The target was the Ig-like V-type domain of mouse selection and upkeep of intraepithelial T-cells protein 11. Its binding site ran across several strands and their neighbouring loops, combining proline-rich and aliphatic surfaces with acidic side chains. The binder was an antibody Fv. All structures and binding effects described here were computed, not measured.

Target sequence: LDIQINTQIPDTEEGVLVECTAESLFPPAEMTWRDSKGNIIPPSSTFDSQDRAGLLCLKSTILLKNRTEGPITCSIYNKTTNQEKRRSII

Starting design: VH: EVQLQQSGAELVRAGSSVKMSCKASGYNFTVYSMNWVKQRPGQGLEWIGYILPYYDNTKYNEKFKGKTTLTVDKSSSTAYMQLRSLTSEDSAVYFCARESIGLVSSYFAYWGQGTTLTVSS VL: DIQMTQTTSSLSASLGDRVTISCRASQDIENRLNWYQQKPDGTVSLLIYYASVLQSGVPSRFSGSGSGTDYSLTISNLEQEDIATYFCQQTLSLPYTFGGGTKLEIK

Predicted structure:
Amino acid sequence: LDIQINTQIPDTEEGVLVECTAESLFPPAEMTWRDSKGNIIPPSSTFDSQDRAGLLCLKSTILLKNRTEGPITCSIYNKTTNQEKRRSII
Amino acid sequence: EVQLQQSGAELVRAGSSVKMSCKASGYNFTVYSMNWVKQRPGQGLEWIGYILPYYDNTKYNEKFKGKTTLTVDKSSSTAYMQLRSLTSEDSAVYFCARESIGLVSSYFAYWGQGTTLTVSS
Amino acid sequence: DIQMTQTTSSLSASLGDRVTISCRASQDIENRLNWYQQKPDGTVSLLIYYASVLQSGVPSRFSGSGSGTDYSLTISNLEQEDIATYFCQQTLSLPYTFGGGTKLEIK
Repeated sequence: LDIQINTQIPDTEEGVLVECTAESLFPPAEMTWRDSKGNIIPPSSTFDSQDRAGLLCLKSTILLKNRTEGPITCSIYNKTTNQEKRRSII
Repeated sequence: EVQLQQSGAELVRAGSSVKMSCKASGYNFTVYSMNWVKQRPGQGLEWIGYILPYYDNTKYNEKFKGKTTLTVDKSSSTAYMQLRSLTSEDSAVYFCARESIGLVSSYFAYWGQGTTLTVSS
Repeated sequence: DIQMTQTTSSLSASLGDRVTISCRASQDIENRLNWYQQKPDGTVSLLIYYASVLQSGVPSRFSGSGSGTDYSLTISNLEQEDIATYFCQQTLSLPYTFGGGTKLEIK
């Protein structure tokens, strides 16, 4: 798996920033955050880029202001191939 | 099952303001951006902006800043668009549309039926 | 802002025909290109996203192609229900922008 998750506590606001990063992805691919109940957590910020070969680098950051009731999951999904890769963090 | 029901047609005087609504059902309202699109008679589509209820943040097309205010009422799953200082140029059909969840492919899979605004002098 | 151009504003074709509608972007939009159909009653629906991915429930006679700045929507075996105006849209950058539309009529 080439999914990386990093956390950061912002200086000026309550909460935890959690960033999911994935590289070298065949397009189209999407990145989605979900809580332990399967509910989507929309990103507070995102980044995407495409290299010369057409492969994607994706980053998605969420801001968690309240404690979670279990692991949160970053998922990479390619709708054309129906392939999914996941990584979770508490 | 996703439905976006827009408020009815409006006939208003120039110089006044109008606030139209888009009531969402069949999905978690807070996690998808709600977009607004303008269509003048016989013309193409213009993106106005969006609001993401989860963070209560908005993005506006610069052309519509100052003209438009986007808000939501999370308890009723309703998005609102207010247009101020109306002129004949504001006469159009206005659509709400729900944006997909994703950062690479963004698209509007669900559209409201449109609200016709007619601005009289 | 990225400009989207549909040079053909109106198009007539016969039932069963194969029709291609073109859309050009003012810069490379990296396949962030959607196609929408607006029926005569004003109803708008998504046909294709990310240049070539068919939306669920859309008939397979619709297809999208292209890359970079040049994109196309193809309708094979044209049917009466395909009378509509077709818009392309880029979503690479804000503001999102649409082409001017191509109105399809059947003789």

Binder residues are marked VH or VL and numbered sequentially along each chain, rather than by an antibody scheme; unmarked residues belong to the target. Each candidate was compared with the template, the best design up to that point.

Initially, VH V31 in CDR-H1 and VH L52, Y54 and Y55 in CDR-H2 gathered around P42. CDR-H3 reached from I40 to the strands, hydrogen bonding to E30. VL R32 in CDR-L1 formed a salt bridge with D48, and VL Y50 in CDR-L2 rested on P27 and P28.

The first candidate, VH L103V/S105D, was predicted to destabilize the complex severely. VH L103 had lain against T46 and S60, and both original CDR-H3 residues had hydrogen bonded to E30. No reliable pose emerged, but an aspartate beside that glutamate could plausibly have caused repulsion.

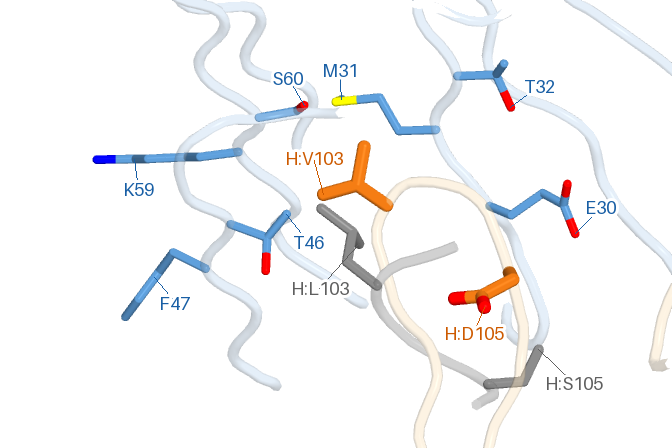
VH L103V/S105D near E30, T46 and S60, with old side chains gray, new ones orange and target residues blue. Dashes in these pictures mark polar contacts in a single prediction; a bond that most other predictions lack is treated as absent in the text.

With VH Y55V and VL E30D/R32M, computed binding went down sharply. The complex could not be modelled with confidence. VH Y55 had covered P42, P43 and S44 while hydrogen bonding to the target backbone, which a valine side chain cannot do. Methionine likewise could not replace the VL R32 salt bridge. VL E30 had only grazed Q50.

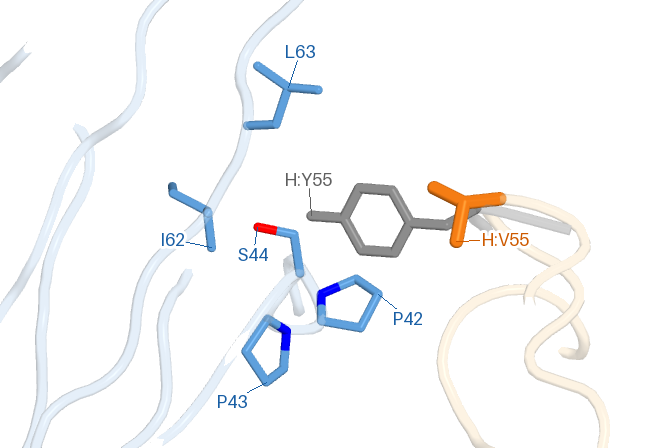
VH Y55V overlaid on the template's pose beside P42, P43 and S44.

VH Y54W/L103I with VL V53L was predicted to boost binding and became the template. The larger ring of VH W54 reached I41 as well as P42. VH I103 kept the backbone hydrogen bond to E30 and the contact with T46, trading S60 for M31, D48 and L58. VL L53 in CDR-L2 only brushed P28 and K79. Broader nonpolar packing may have outweighed a new close approach between the acidic VL E30 and D48.

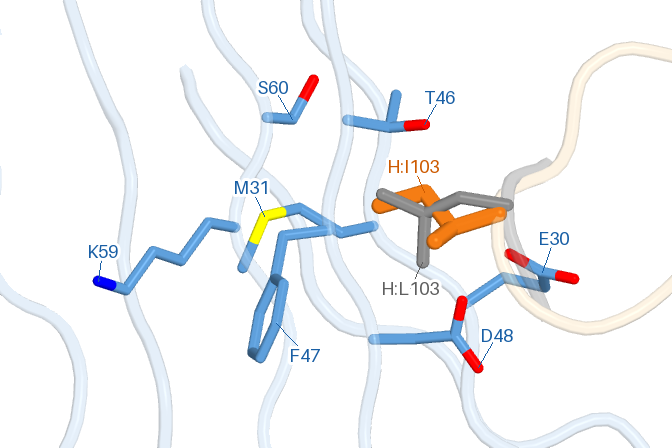
VH L103I among E30, M31, T46 and D48.

VH I101W/I103H with VL Y50P was far inferior by the score. The antibody adopted a different pose, with VH W101 against P27, P28 and L56 instead of I40. VH H103 lost the bond to E30 and hardly met the strands, while VL P50 left P28. The new tryptophan contacts thus came at the expense of the established arrangement.

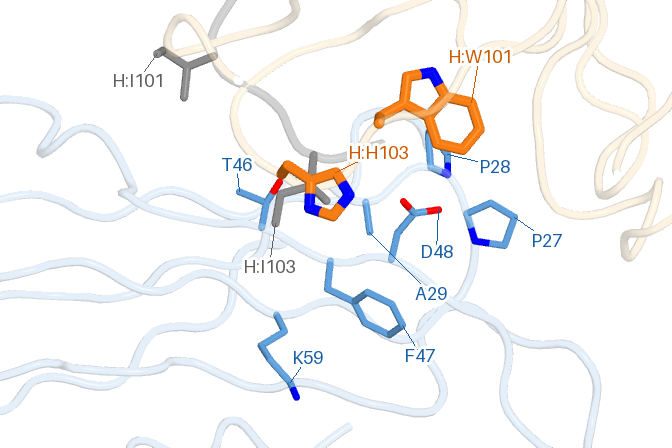
VH I101W/I103H with P27, P28, T46 and D48.

Computed binding went up with VH I101L/G102T, and both CDR-H3 substitutions were carried forward. Leucine kept the contact with I40, and threonine settled against E30, which glycine had scarcely reached. Threonine may have filled a gap or stiffened the loop, although its contribution was not isolated. The close approach of VL E30 to D48 also disappeared, as did the contact of VH I103 with L58.

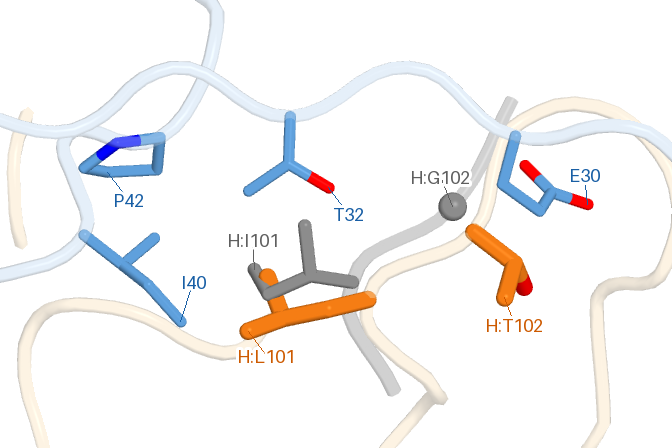
VH I101L/G102T near I40 and E30.

VH Y107R with VL E30N/Q55E was predicted to be advantageous and supplied the next template. Neither VH 107 in CDR-H3 nor VL 55 in CDR-L2 had a persistent target contact before or after, and VL N30 touched Q50 less than the glutamate had. Elsewhere, VH I103 regained L58 and VH V104 gained P28 and D48, while the framework residue VL Y49 lost a hydrogen bond to K79. The benefit may have been indirect, through better seating of CDR-H3 or less negative charge near D48.

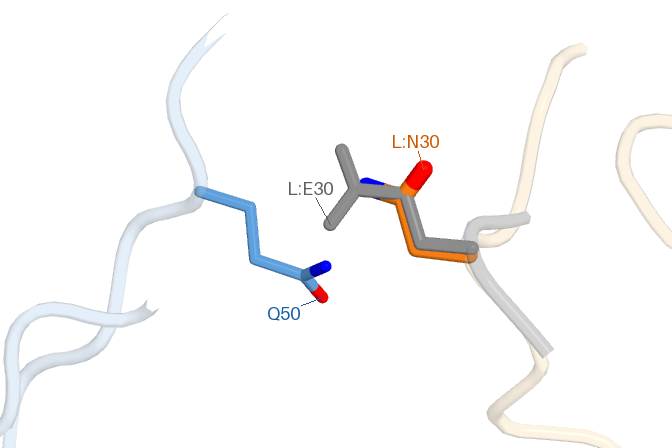
VL E30N beside Q50.

VH Y55N/V104I with VL Y50L was predicted to be highly damaging. No dependable pose remained. In the template, VH Y55 spanned P42 to S44 and L63, bonding to the backbone of P42 and L63. Asparagine can hydrogen bond but lacks that reach and broad surface. Changing VH V104 and VL Y50, both on P28, may have compounded the loss.

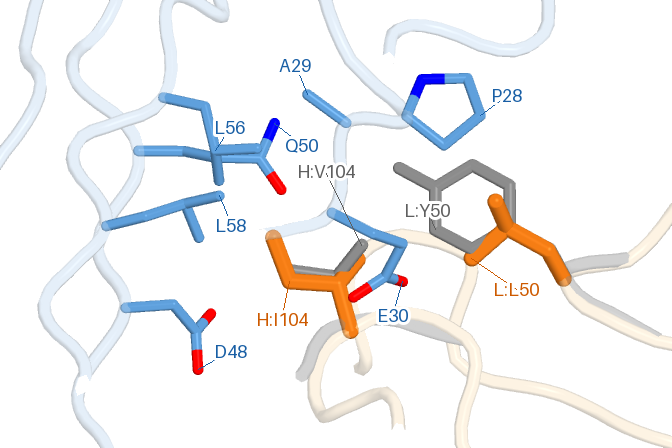
VH V104I and VL Y50L overlaid on the template's pose near P28, D48 and L56.

For VH V104A/S105D, computed binding went down. Alanine still met D48 and L56 but lost P28, and the hydrogen bonds from VH 103, 104 and 105 to E30 all disappeared. This suggested that the loop could no longer close around the glutamate. VH R107 also drew near the like-charged K79.

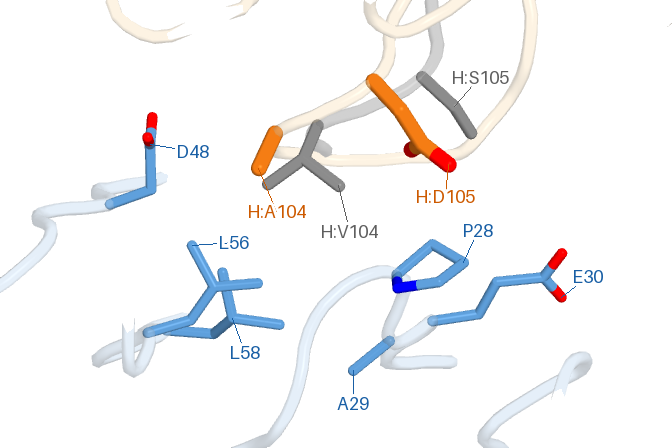
VH V104A/S105D around P28, E30, D48 and L56.

VH T30F/W54Y/I103Y was predicted to diminish binding. VH F30 in CDR-H1 made no lasting contact where threonine had skimmed P42, and VH Y54 retained I41 and P42. VH Y103 kept the bond to E30, exchanged D48 for M31 and added a hydrogen bond to the K59 backbone. However, VH V31 lost I40 and VH V104 lost P28, so the bulkier residues may have unseated their neighbours.

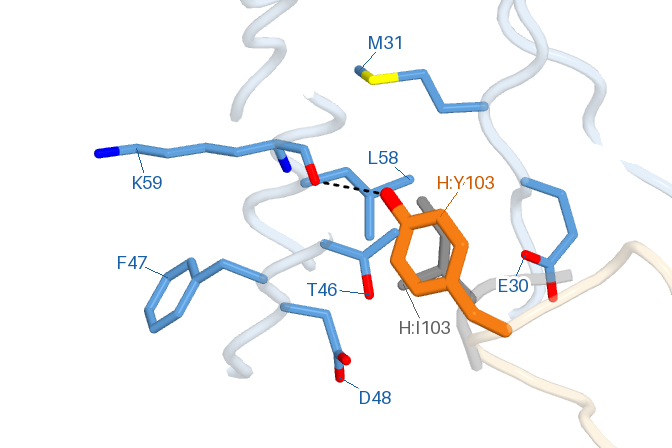
VH I103Y near E30, M31, T46, L58 and K59.

VH V31L/I103H with VL N30Q was predicted to destabilize the complex greatly. VH L31 held P42 but lost I40, and VL Q30 moved closer against Q50. VH H103 gained hydrogen bonds to T46 and D48 while giving up L58. Polar bonds may have been a poor trade for nonpolar packing, though the contacts did not fully explain so large a decline.

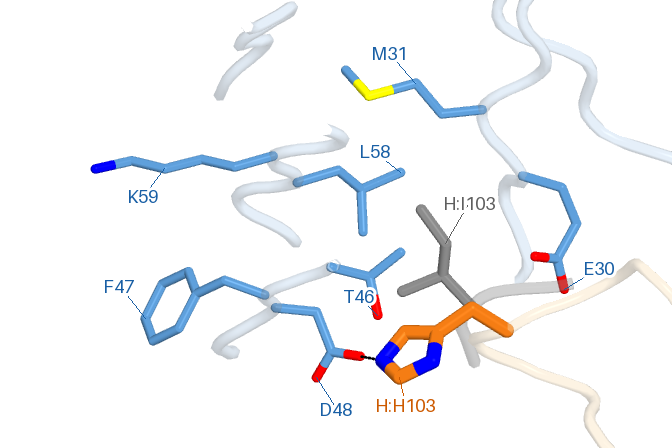
VH I103H beside T46, D48 and L58.

VH I103L/S105I was inferior by the score. Leucine retained only T46. VH I105 lay against P28 and E30, but its side chain could not replace the serine hydroxyl, and VH 103 to 105 again lost their hydrogen bonds to E30. Covering a charged group while removing its polar partners was probably costly.

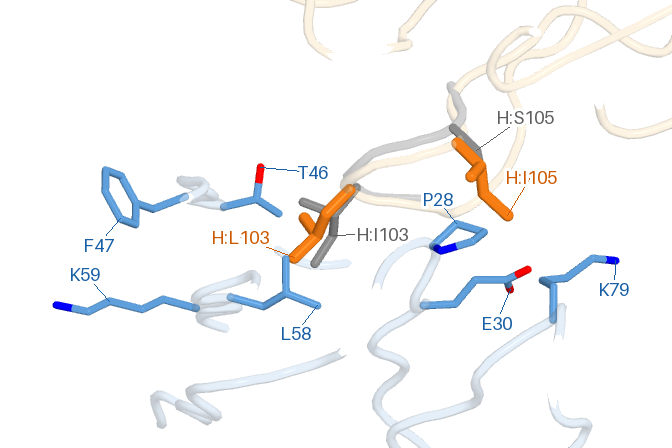
VH I103L/S105I near P28, E30 and T46.

Computed binding fell steeply with VH Y55E and VL Y49A/Y50S. The modelling gave no trustworthy pose. Glutamate seemed ill suited to the prolines and backbone that VH Y55 had covered. The VL substitutions also removed the rings near K79 and P28, so the cause could not be pinned on one position.

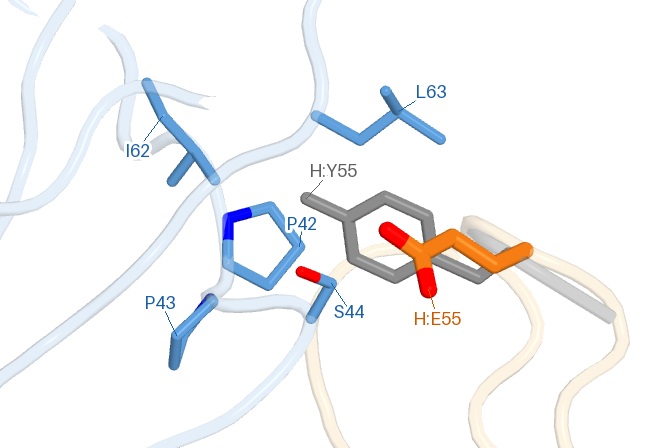
VH Y55E overlaid on the template's pose beside P42, P43, S44 and L63.

VH V31I/L101F with VL Y50G was predicted to diminish binding substantially. Both enlarged VH residues kept their target partners, but glycine lost P28 and the pose shifted. VH V104 came away from P28 and L56 and no longer bonded to E30. Extra bulk at I40 may have levered CDR-H3 out of place.

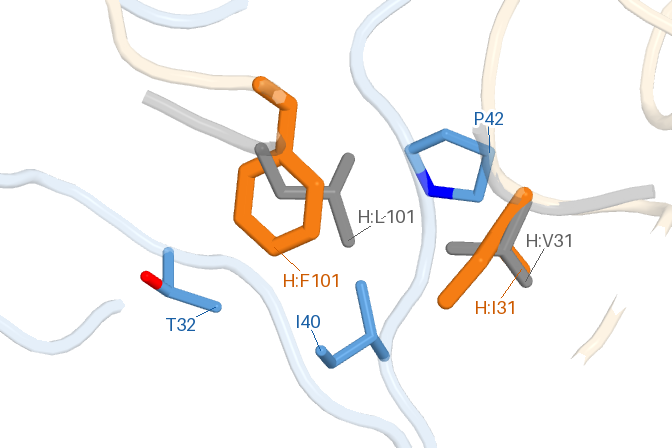
VH V31I/L101F near I40 and P42.

VH L52F/I103K with VL Y49R was predicted to be very damaging. Without a credible pose, the explanation remained tentative. Phenylalanine may have crowded P42, where VH L52 had fitted, while lysine put a charge where VH I103 had met L58. VL R49 risked repulsion from K79, which the tyrosine had only brushed.

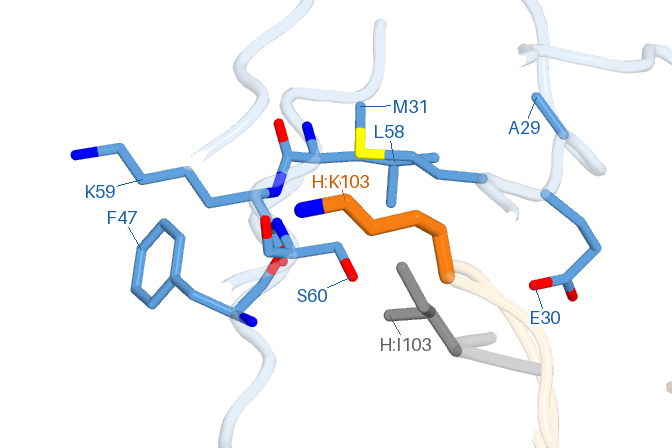
VH I103K overlaid on the template's pose near E30, L58 and K59.

VL Y50S/L53M was predicted to be tolerated, with essentially no change, and the template stayed. The two positions lost their contacts with P28 and K79, respectively, and VH V104 lost P28 and L56. VL Y49 recovered its hydrogen bond to K79, perhaps in compensation. The VL Y50 ring therefore appeared dispensable, making its loss alone an unlikely explanation for the earlier declines.

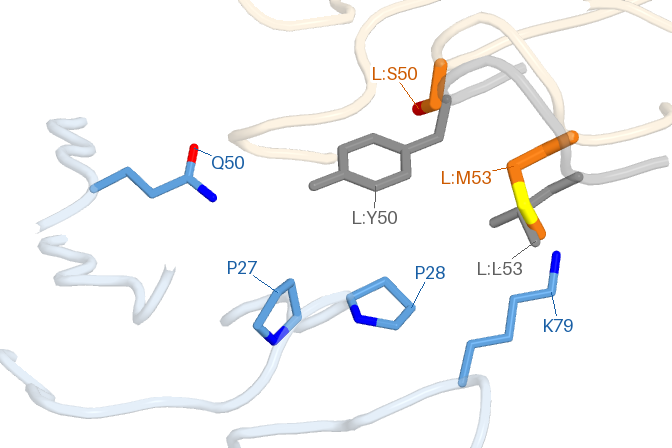
VL Y50S/L53M near P28 and K79.

With VH W54M/Y55S and VL R32K, computed binding went far down. No convincing pose was found. Both aromatic rings over the stretch from I41 to S44 were gone. Lysine preserved the charge at VL 32, but might not have engaged D48 and Q50 together as arginine had.

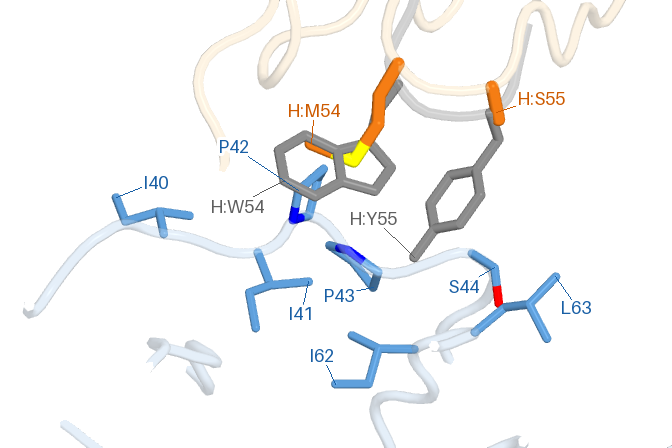
VH W54M/Y55S overlaid on the template's pose around I41, P42, P43 and S44.

VH L52V/Y55L was greatly inferior by the score. Its pose was also unresolved. Both residues remained hydrophobic, but valine shortened the reach toward P42, and leucine offered neither a flat ring nor a hydroxyl for the target backbone. Hydrophobicity alone seemed insufficient here.

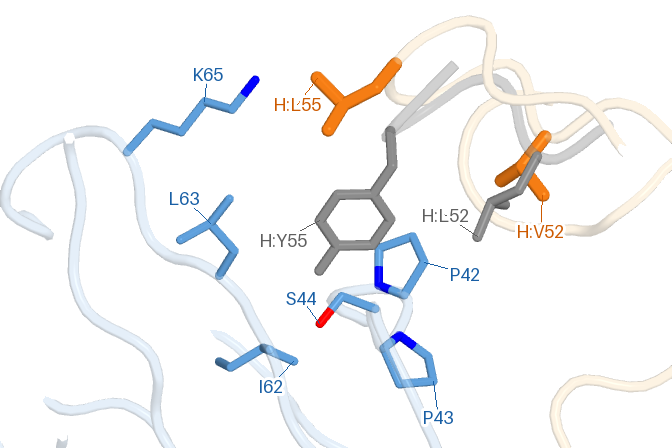
VH L52V/Y55L near P42, P43, S44 and L63.

VH S105D with VL Y50F/L53Y was predicted to destabilize the complex. VL F50 kept P28, whereas VL Y53 gave up the packing against K79. VH D105 formed a salt bridge with K79 but replaced the serine's hydrogen bonds to E30 with a close approach of like charges. Several VH packing contacts also lapsed, and the salt bridge apparently could not repay these losses.

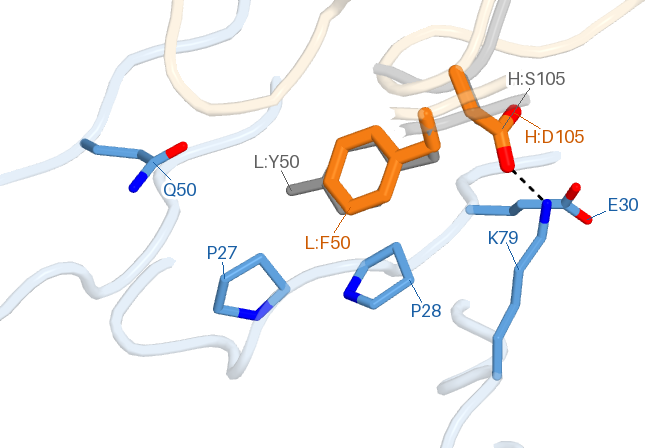
VH S105D and VL Y50F near P28, E30 and K79.

The best design overall carried VH Y54W/I101L/G102T/L103I/Y107R and VL E30N/V53L/Q55E. It was far superior to the start by the score, and its interface was modelled with confidence.

Final design: VH: EVQLQQSGAELVRAGSSVKMSCKASGYNFTVYSMNWVKQRPGQGLEWIGYILPWYDNTKYNEKFKGKTTLTVDKSSSTAYMQLRSLTSEDSAVYFCARESLTIVSSRFAYWGQGTTLTVSS VL: DIQMTQTTSSLSASLGDRVTISCRASQDINNRLNWYQQKPDGTVSLLIYYASLLESGVPSRFSGSGSGTDYSLTISNLEQEDIATYFCQQTLSLPYTFGGGTKLEIK

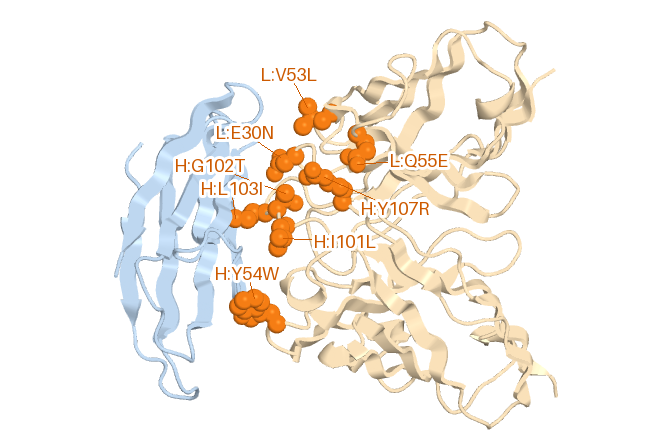
The final complex, with the target pale blue, the binder pale orange and side chains that differ from the start as orange spheres.

Although substitutions were always tested in combination, the predictions favored a consistent pattern. Around P42, they favored tyrosine at VH 55, pairing ring packing with backbone hydrogen bonds; every candidate that replaced it lost a reliable pose. Tryptophan at VH 54 and leucine at VH 52 completed that patch, with modest aliphatic residues at VH 31 and 101 against I40.

At E30, the predictions favored threonine at VH 102, backbone hydrogen bonds from VH 103 to 105, and the small hydroxyl side chain of VH S105. Isoleucine at VH 103 and valine at VH 104 suited the adjoining strands. VL R32 supplied a positive partner for D48, alongside a neutral VL 30, while VL 50 and 53 appeared more forgiving. The changes to avoid were loss of VH Y55, aspartate or isoleucine at VH 105, aromatic or charged residues at VH 103, and added bulk against I40.